# Fitting an antibody to a Bacillus CoA-binding domain-containing protein

An arginine stands out from a helix on our target, a CoA-binding domain-containing protein from Bacillus, and both chains of an antibody Fv reach toward it. The structures and binding outcomes described here all come from computational prediction, and none has been measured.

The target sequence: MELLILKGCSRQRTRTFIVGTNTRHARELWQDLKKRFPQYKYPQFVSMNPAKLDGVNPSETVLILLPGYSRNPIINCYEFQWLKENAIEVIHINEEEIK

The starting Fv: VH: QVQLVESGGGVVQPGRSLRLSCAASGFTFSNNFMHWVRQAPGKGLEWVAVILPFGDNTYSVDSVKGRFTISRDNSKNTLFLQMNSLRAEDTAVYYCAKTYYDDETEDTTQVWGQGTTVTVSS VL: QSVLTQPPSVSAAPGQKVTISCSGSSSNIRVSFVSWYQQLPGTAPKLLIYDNSYRESGIPDRFSGSKSGTSTTLGITGLQTGDEADYYCGTLDSSSSLWVFGGGTKLTVL

Modelled complex:
């Protein structure tokens, strides 16, 4: 991790989390979006289960919020709120970006 | 068997309050979205409010904001709708419903109660 | 005015087929899963179709759902007199975070 900072160029060590209403919704919408975000080839789709966010480092994380994400129960979890407040970047996708 | 049973409806004058209850059984109540949906006489369905699982996040239709409060008591498996400052246009059958689904399973069920009637008239 | 637009009524003879349309927008039908509900006279609504096209348990395969763009359609084949009911489309509206319904369609079997 820290060695990436010392090299003077960025390396893509970021983790990307995609949040929709549930995992299936996020995966289906992402199929339409992924060509616009080629840097995120292997994103993780966020479930309602907060345990899967345990140990996630926000300073290495990009969070992508799809239309309807506010209905995912994960939003009530401390793990998600902490991640949302501290991630490198939080990207809100509006419905007009979905084809 | 999943069951939702509404109660607390009645006839009231405009400006009064009512509290609706929905007793739930046959599923893990705390893991579910809980909803109030209403239907005015001879009209279609209108979604009124939702409370998310695992917290206090709620959303409601603008026409009831500031007047209606959705809440739940997970220890008693009970959903509530506190209705203040009632108006004639709030006259409807009020249904309790659940629509939660797990990320690991499809949302396969939206179970509805049989409804409780609220009549607001002078 | 409903966020989702349905025809107020449709009719067909027993044994025939009918389709019921539902038009919405990019903030609901295009980005959210669609459900269809049946309401028989004097009863609570019942789920028919969820996730755009999947039938609820116990719903016969003569009921079908589809979605394209900002529109969704309920199809019913082999109409029976017991299918006479009101039918509603519903989906999440992402801009309000509320579930929204169409205005309903009365199906008459003649």
């Amino acid at each position: 991790m820290e060695l990436l900072i010392l090299k003077g160029c960025s390396r893509q060590r970021t983790r990307t989390f995609i949040v929709g209403t549930n995992t299936r919704h996020a995966r289906e919408l992402w199929q339409d979006l992924k060509k616009r975000f080629p840097q995120y080839k292997y994103p993780q789709f966020v479930s309602m289960n907060p345990a899967k966010l345990d140990g996630v480092n926000p300073s290495e994380t990009v969070l992508i919020l799809l239309p309807g994400y506010s209905r995912n129960p994960i939003i009530n979890c401390y793990e998600f709120q902490w991640l949302k407040e501290n991630a490198i970047e939080v990207i809100h996708i509006n419905e007009e970006e979905i084809k | 068997q999943v069951q939702l049973v509404e109660s607390g409806g009645g006839v009231v004058q405009p400006g009064r309050s009512l509290r609706l209850s929905c007793a739930a059984s046959g599923f893990t109540f705390s893991n579910n979205f809980m909803h109030w949906v209403r239907q005015a006489p001879g009209k279609g369905l209108e979604w009124v409010a939702v409370i998310l699982p695992f917290g206090d996040n709620t959303y409601s239709v603008d026409s009831v904001k500031g007047r209606f409060t959705i809440s739940r008591d997970n220890s008693k498996n009970t959903l509530f709708l506190q209705m203040n400052s009632l108006r004639a246009e709030d006259t409807a059958v009020y249904y309790c419903a659940k629509t939660y689904y797990d990320d690991e399973t499809e949302d396969t069920t939206q179970v509805w109660g049989q409804g409780t009637t609220v009549t607001v008239s002078s | 005015q409903s966020v989702l637009t349905q025809p107020p009524s449709v009719s067909a003879a027993p044994g025939q087929k009918v389709t019921i349309s539902c038009s919405g927008s990019s903030s609901n039908i295009r980005v959210s899963f669609v459900s269809w509900y049946q309401q028989l006279p004097g009863t609570a609504p019942k789920l028919l179709i969820y996730d755009n096209s999947y039938r609820e348990s116990g719903i016969p395969d003569r009921f079908s759902g589809s979605k394209s763009g900002t529109s969704t359609t309920l199809g019913i084949t082999g109409l029976q007199t017991g299918d006479e009911a009101d039918y509603y489309c519903g989906t999440l509206d992402s801009s309000s975070s509320l579930w929204v319904f169409g205005g309903g369609t009365k199906l008459t079997v003649l």

The prefixes H: and L: mark the antibody's heavy and light chains, and target residues have no prefix. Numbering runs sequentially along each chain and follows no antibody scheme.

That arginine is Arg71. The heavy chain also covers nearby Pro73 and Ile75, while the light chain meets Arg24, His25, Glu95 and Ile98. Each candidate is built on the baseline, the best design so far, and compared with it.

## The heavy-chain loops and CDR-L1

The first candidate is H:F33Q/H:N57E/H:E104D. H:Phe33 in CDR-H1 rests against Arg71 and Pro73, H:Asn57 in CDR-H2 grazes Ile75 and Asn76, and H:Glu104 in CDR-H3 just reaches Lys52. With these replacements applied, predicted binding is reduced, and the baseline stays. No reliable pose emerges. Losing the ring against Pro73 may matter, but the three effects cannot be separated.

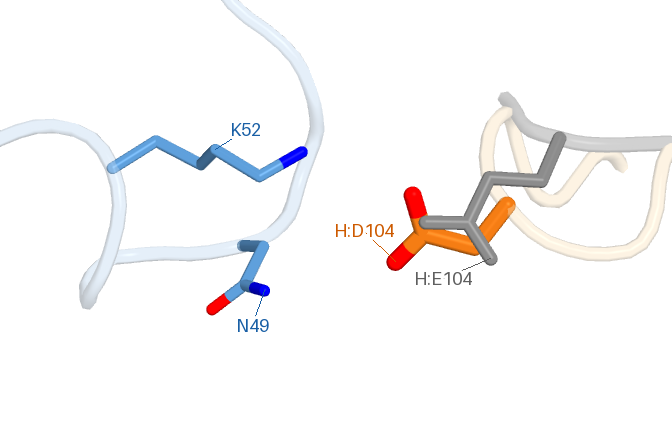
H:E104D near Asn49 and Lys52, with the old side chain in gray, the new one in orange and target residues in blue. Only one of the repeated predictions is pictured each time, with dashes for its possible hydrogen bonds; the text counts only contacts that most of the models share.

H:F33Y/L:R30Y/L:F33L changes that same ring and two CDR-L1 residues. L:Arg30 hydrogen-bonds to the backbone of Glu95 and Ile98, and L:Phe33 lies against Arg24, His25 and Glu28. Incorporating the trio is expected to boost affinity greatly, and it becomes the baseline.

H:Tyr33 keeps its packing and adds a hydrogen bond to the Arg71 backbone, something a hydroxyl makes possible. L:Tyr30 lies on Ile98 and Lys99, and the smaller L:Leu33 retains only His25. Elsewhere, H:Tyr101 and H:Glu106 take over hydrogen bonding to Thr23 from H:Asp103. No single replacement can claim the gain.

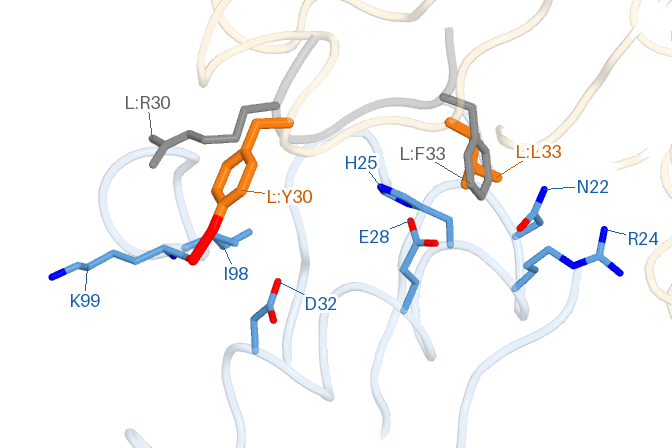
L:R30Y and L:F33L, with Arg24, His25, Glu28, Ile98 and Lys99.

H:Y59L replaces a CDR-H2 tyrosine that leans on Arg71 and hydrogen-bonds to the Ser70 backbone. Compared with the baseline, its modelled binding is judged much worse, so it is dropped. There is no dependable pose to inspect. Perhaps a branched, wholly nonpolar side chain fits this polar spot badly.

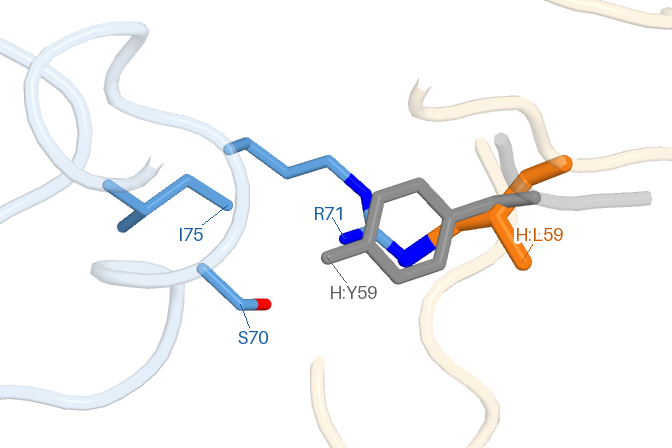
H:Y59L beside Ser70, Arg71 and Ile75.

In H:G55Q/H:D103Y/L:S95I, the outgoing H:Asp103 of CDR-H3 sits against Ser47, while H:Gly55 skims Asn76 and L:Ser95 in CDR-L3 skims Glu95. With these replacements, predicted binding weakens sharply, and none is kept. The antibody cannot be placed with confidence. All three residues grow, so crowding is a possible cause.

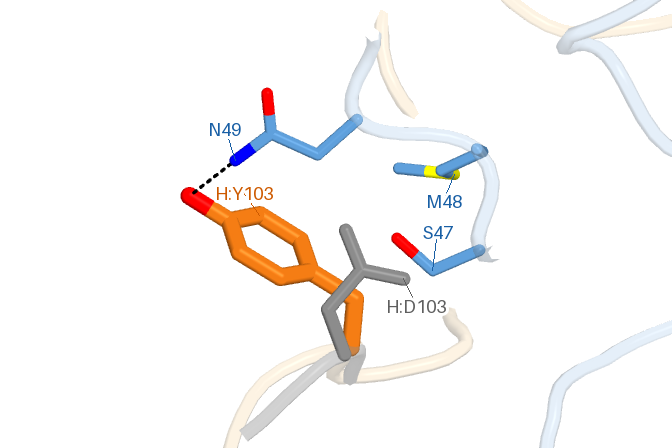
H:D103Y next to Ser47, Met48 and Asn49.

## Around His25 and Pro73

L:L33T/L:N52S/L:S95A alters the leucine on His25, a CDR-L2 asparagine that hydrogen-bonds to Glu28, and the serine near Glu95. With this set applied, binding is expected to fall steeply, and the baseline stands. The pose is uncertain, though the shorter side chains may fail to reach His25 and Glu28.

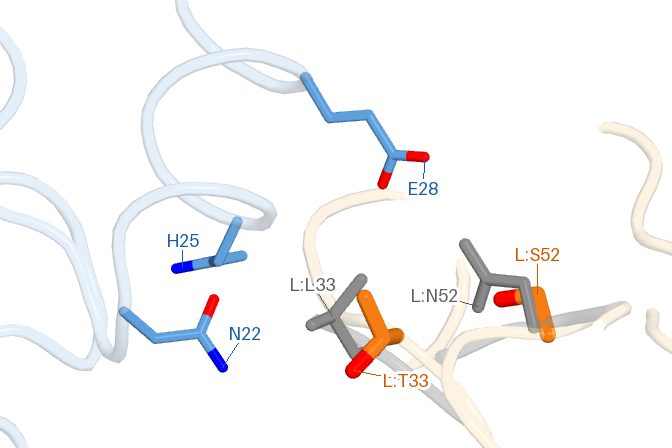
L:L33T and L:N52S laid onto the baseline pose, near Asn22, His25 and Glu28.

Next comes L:S32N/L:L33F/L:L98I. L:Ser32 brushes His25, L:Leu33 rests on it, and L:Leu98 in CDR-L3 lightly touches Arg71. Incorporating these replacements is predicted to cut affinity heavily, so they are set aside. Without a trustworthy pose, the contacts cannot identify the cause.

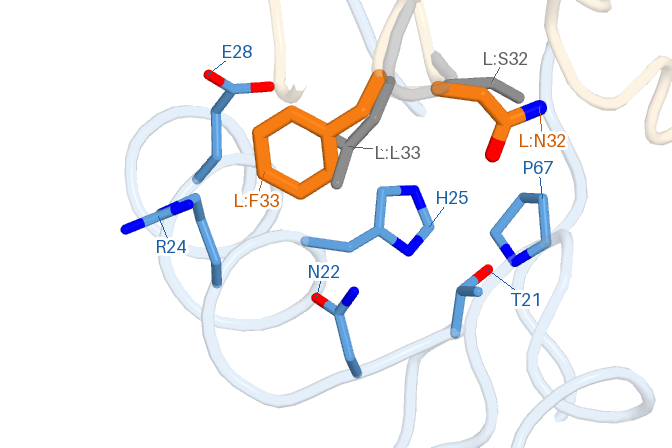
L:L33F and L:S32N laid onto the baseline pose, near Arg24, His25, Glu28 and Pro67.

H:Y33W/H:L52I/H:G55D changes the tyrosine on Arg71 and Pro73, the CDR-H2 leucine on Arg71 and Ile75, and the glycine near Asn76. Against the baseline, its computed binding is judged far poorer, and it is discarded.

H:Trp33 keeps the backbone hydrogen bond and Pro73, H:Ile52 keeps Ile75, and H:Asp55 only grazes Asn76. However, neither H:Trp33 nor H:Ile52 packs against Arg71. Arginine has a hydrocarbon stem and a flat head that both take well to being covered, so this loss plausibly hurts. H:Glu106 also loses its bond to Thr23, and a new salt bridge from H:Glu104 to Lys52 apparently cannot compensate.

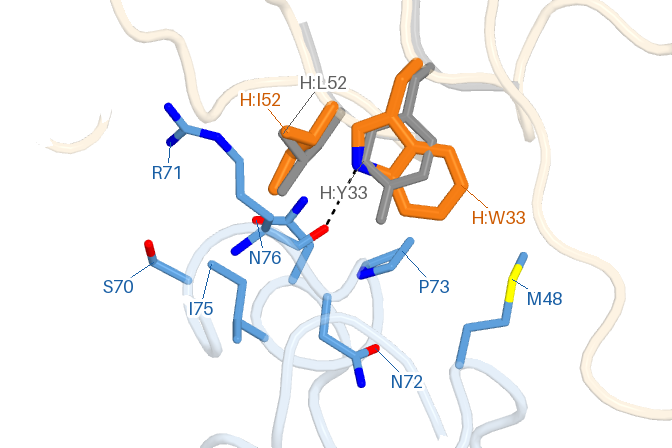
H:Y33W and H:L52I around Arg71, Pro73, Ile75 and Asn76.

## The surfaces around Arg71 and Arg24

L:W99D replaces a CDR-L3 tryptophan that makes only glancing contact with Arg71. With this replacement, predicted binding improves greatly, giving a new baseline.

L:Asp99 forms a salt bridge with Arg71. Nearby, L:Ser97 gains a hydrogen bond to Ser70, and L:Val31 and L:Ser94 settle against Pro67. Here the credit belongs to one replacement. The likely reason is that a small acid complements the arginine's positive charge, while removing the bulky ring may let the light chain sit closer.

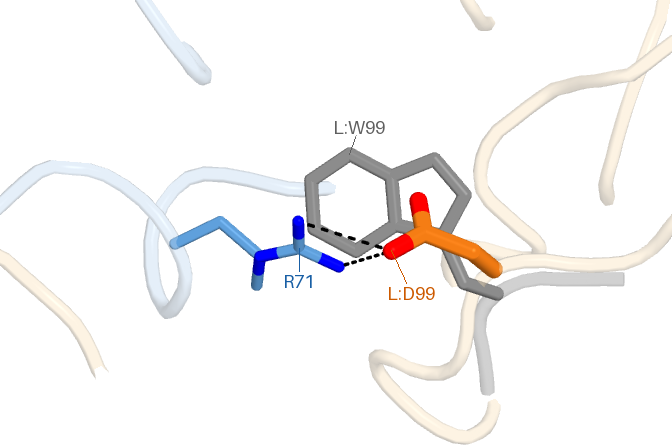
L:W99D beside Arg71.

In H:N57S/L:Y50L/L:Y54F, the outgoing H:Asn57 touches Ile75 and hydrogen-bonds to Asn76. Framework residue L:Tyr50 grazes Arg24, and L:Tyr54 in CDR-L2 lies against it. With all three applied, modelled binding is roughly maintained, and the baseline is unchanged. H:Ser57 keeps the Asn76 bond, L:Phe54 still covers Arg24, and L:Leu50 makes no lasting contact. The L:Tyr54 hydroxyl therefore looks dispensable.

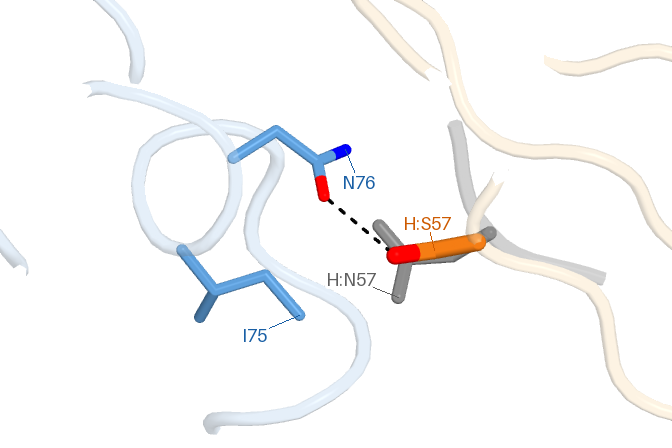
H:N57S with Ile75 and Asn76.

L:D51E lengthens a CDR-L2 acid that sits against Arg24 and forms a salt bridge with it. Incorporating it is expected to reduce affinity, so aspartate stays. L:Glu51 preserves both interactions, but the CDR-H3 contacts shift: H:Asp103 moves from Ser47 to Thr23, H:Tyr101 loses its bond to Thr23, and the H:Glu106 backbone loses its bond to Arg24. The extra methylene may disturb this network even though the charge is the same.

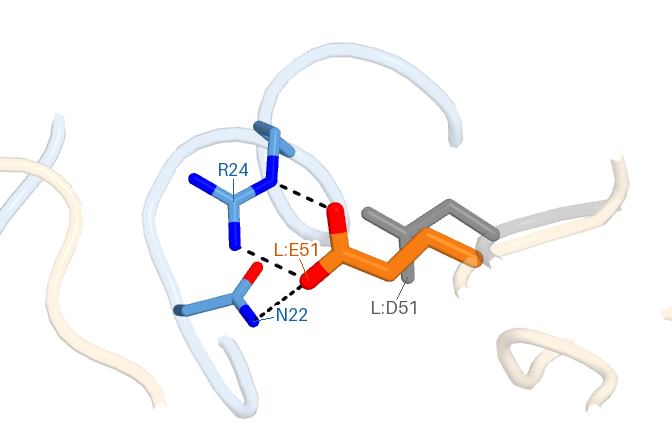
L:D51E near Asn22 and Arg24.

L:E56Q/L:L98I pairs a CDR-L2 glutamate that has no stable target contact with the leucine at the fringe of Arg71. Set against the baseline, its predicted binding is judged better, and both replacements carry forward.

Neither new residue gains a contact, so the local picture does not explain the result. Farther off, H:Tyr59 adds a hydrogen bond to Ser70, H:Glu106 adds one to the Arg24 backbone, and H:Asp103 takes over from H:Phe54 against Met48.

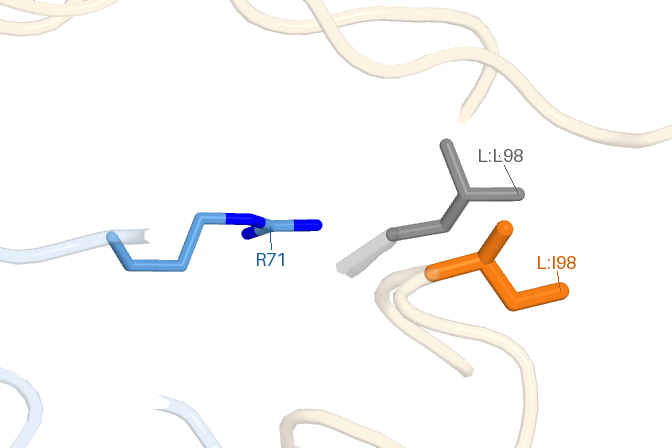
L:L98I beside Arg71.

H:Y59T revisits the tyrosine that now hydrogen-bonds to both the side chain and backbone of Ser70 and lies against Ser70 and Arg71. With threonine, computed binding holds about steady, and the baseline keeps tyrosine. H:Thr59 merely brushes Arg71, so the tyrosine's contacts seem unnecessary here. A small polar residue may suit this spot better than leucine, although leucine was tried on an earlier baseline.

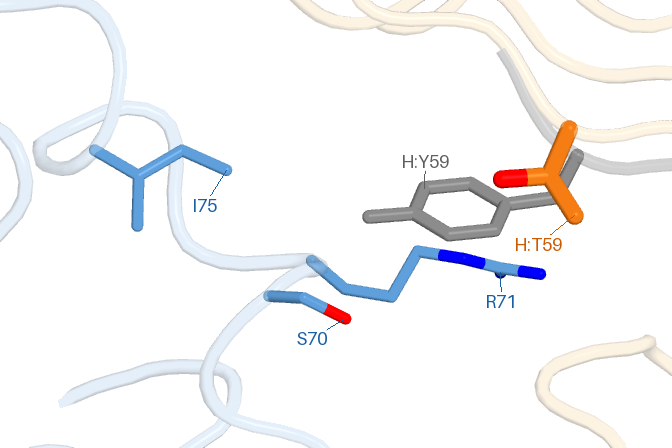
H:Y59T with Ser70, Arg71 and Ile75.

## Along the His25 and Glu95 helices

H:Y33F/L:L33F restores two starting residues. H:Tyr33 currently touches Pro73 and bonds to the Arg71 backbone, while L:Leu33 contacts His25. With both reversions applied, binding is expected to stay much the same, and neither is adopted. H:Phe33 keeps Pro73 without the hydrogen bond, and L:Phe33 again spans Arg24, His25 and Glu28.

Since L:L33F and L:L98I have now each been tolerated, L:S32N becomes the main suspect in the earlier candidate that combined all three, though the baseline has changed since then.

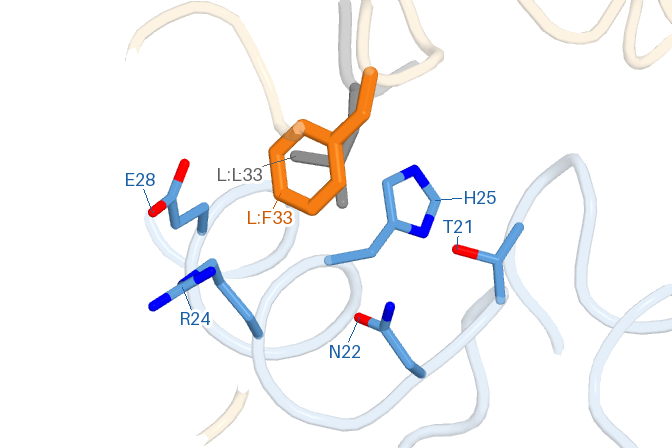
L:L33F among Arg24, His25 and Glu28.

L:Y30R reverts the CDR-L1 tyrosine resting on Ile98. Incorporating it is predicted to leave affinity about the same, so tyrosine stays. L:Arg30 hydrogen-bonds to the Ile98 backbone, perhaps an even trade for the packing. Every part of H:F33Y/L:R30Y/L:F33L has now been undone without clear cost, which leaves the source of its large gain unresolved.

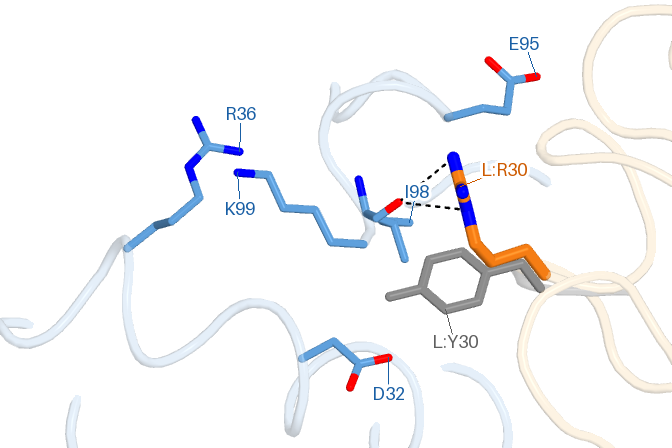
L:Y30R near Glu95, Ile98 and Lys99.

In H:E106F/L:S27R, the outgoing CDR-H3 glutamate hydrogen-bonds to Thr23 and Arg24 and forms salt bridges with Arg24 and Arg27. L:Ser27 in CDR-L1 touches Glu95. Compared with the baseline, modelled binding is judged roughly equivalent, and the pair is not kept.

H:Phe106 lies against Arg24, L:Arg27 hardly reaches Glu95, and new packing appears elsewhere, including H:Val50 on Arg71. Salt bridges must compete with water, so packing may be enough to replace these ones.

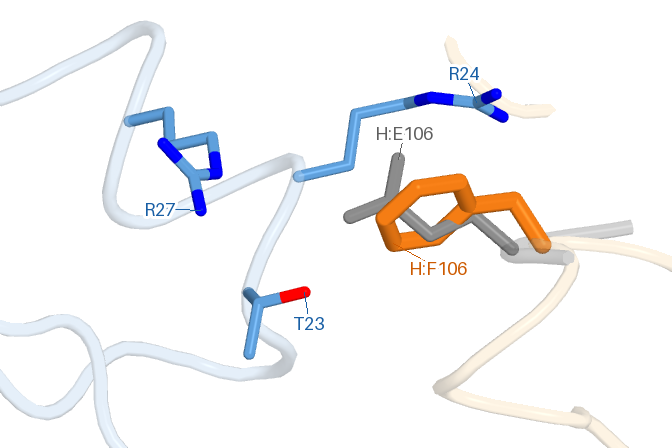
H:E106F with Thr23, Arg24 and Arg27.

## CDR-L3 and its neighbours

L:I98D puts an acid in place of the isoleucine that grazes Arg71. With this replacement, predicted binding holds about level, and isoleucine remains. L:Asp98 also only grazes the arginine and forms no salt bridge. A nearby negative charge evidently needs suitable geometry to help.

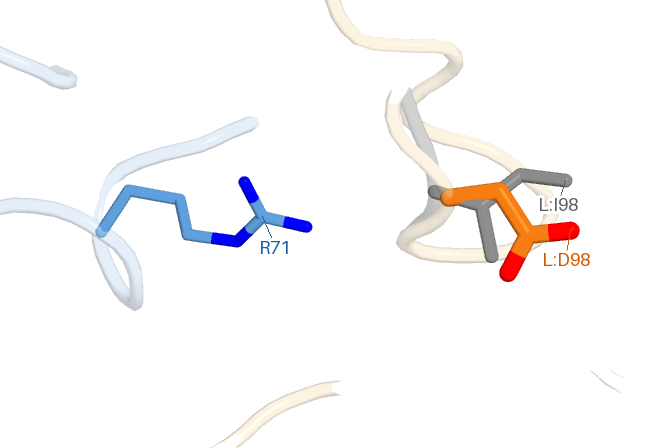
L:I98D beside Arg71.

H:Y59Q/L:D51Q/L:D99R changes the tyrosine on Ser70 and Arg71, along with the aspartates paired with Arg24 and Arg71. With these applied, binding is expected to be greatly reduced, and the candidate is dropped. No convincing pose results. Removing both acids and facing Arg71 with another positive charge is a likely cause, though no replacement is isolated.

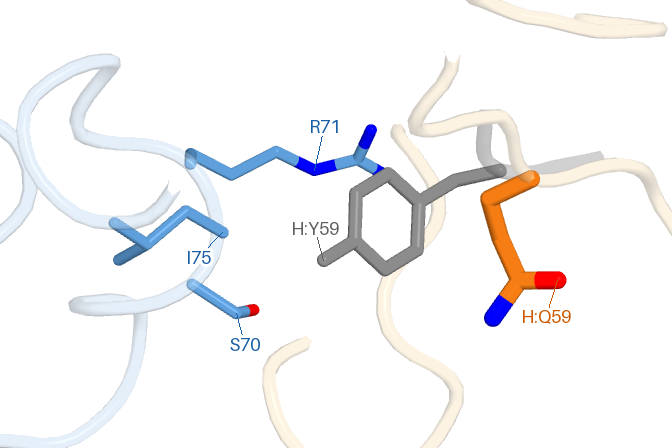
H:Y59Q near Ser70, Arg71 and Ile75.

## The interface as a whole

The best design overall carries H:F33Y/L:R30Y/L:F33L/L:E56Q/L:L98I/L:W99D. Its predicted binding is far better than that of the starting Fv, and its interface is modelled with confidence.

Its sequence: VH: QVQLVESGGGVVQPGRSLRLSCAASGFTFSNNYMHWVRQAPGKGLEWVAVILPFGDNTYSVDSVKGRFTISRDNSKNTLFLQMNSLRAEDTAVYYCAKTYYDDETEDTTQVWGQGTTVTVSS VL: QSVLTQPPSVSAAPGQKVTISCSGSSSNIYVSLVSWYQQLPGTAPKLLIYDNSYRQSGIPDRFSGSKSGTSTTLGITGLQTGDEADYYCGTLDSSSSIDVFGGGTKLTVL

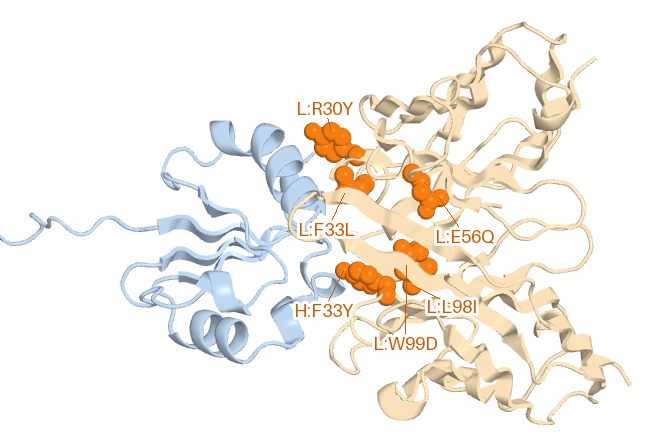
The final complex, with the target in pale blue, the antibody in pale orange and side chains that differ from the start as orange spheres.

The predictions favor a binder that gives Arg71 and Arg24 each a well-placed acid. L:Asp99 opposite Arg71 has the clearest support, and opposite Arg24 the short L:Asp51 is preferred to glutamate. They also appear to favor close packing around Arg71, Pro73 and Ile75, with tyrosine or phenylalanine at H:33 and leucine at H:52.

There is more freedom elsewhere. Leucine or phenylalanine at L:33 can cover His25, tyrosine or phenylalanine at L:54 can cover Arg24, and tyrosine or arginine at L:30 can meet Ile98. H:59 accepts tyrosine or threonine, and H:106 glutamate or phenylalanine.

The predictions argue against leucine at H:59, a longer acid at L:51 and tryptophan at L:99. With less certainty, because these came in combinations, they also discourage a positive charge at L:99, glutamine or tryptophan at H:33, threonine at L:33, and larger residues at H:55 or L:32.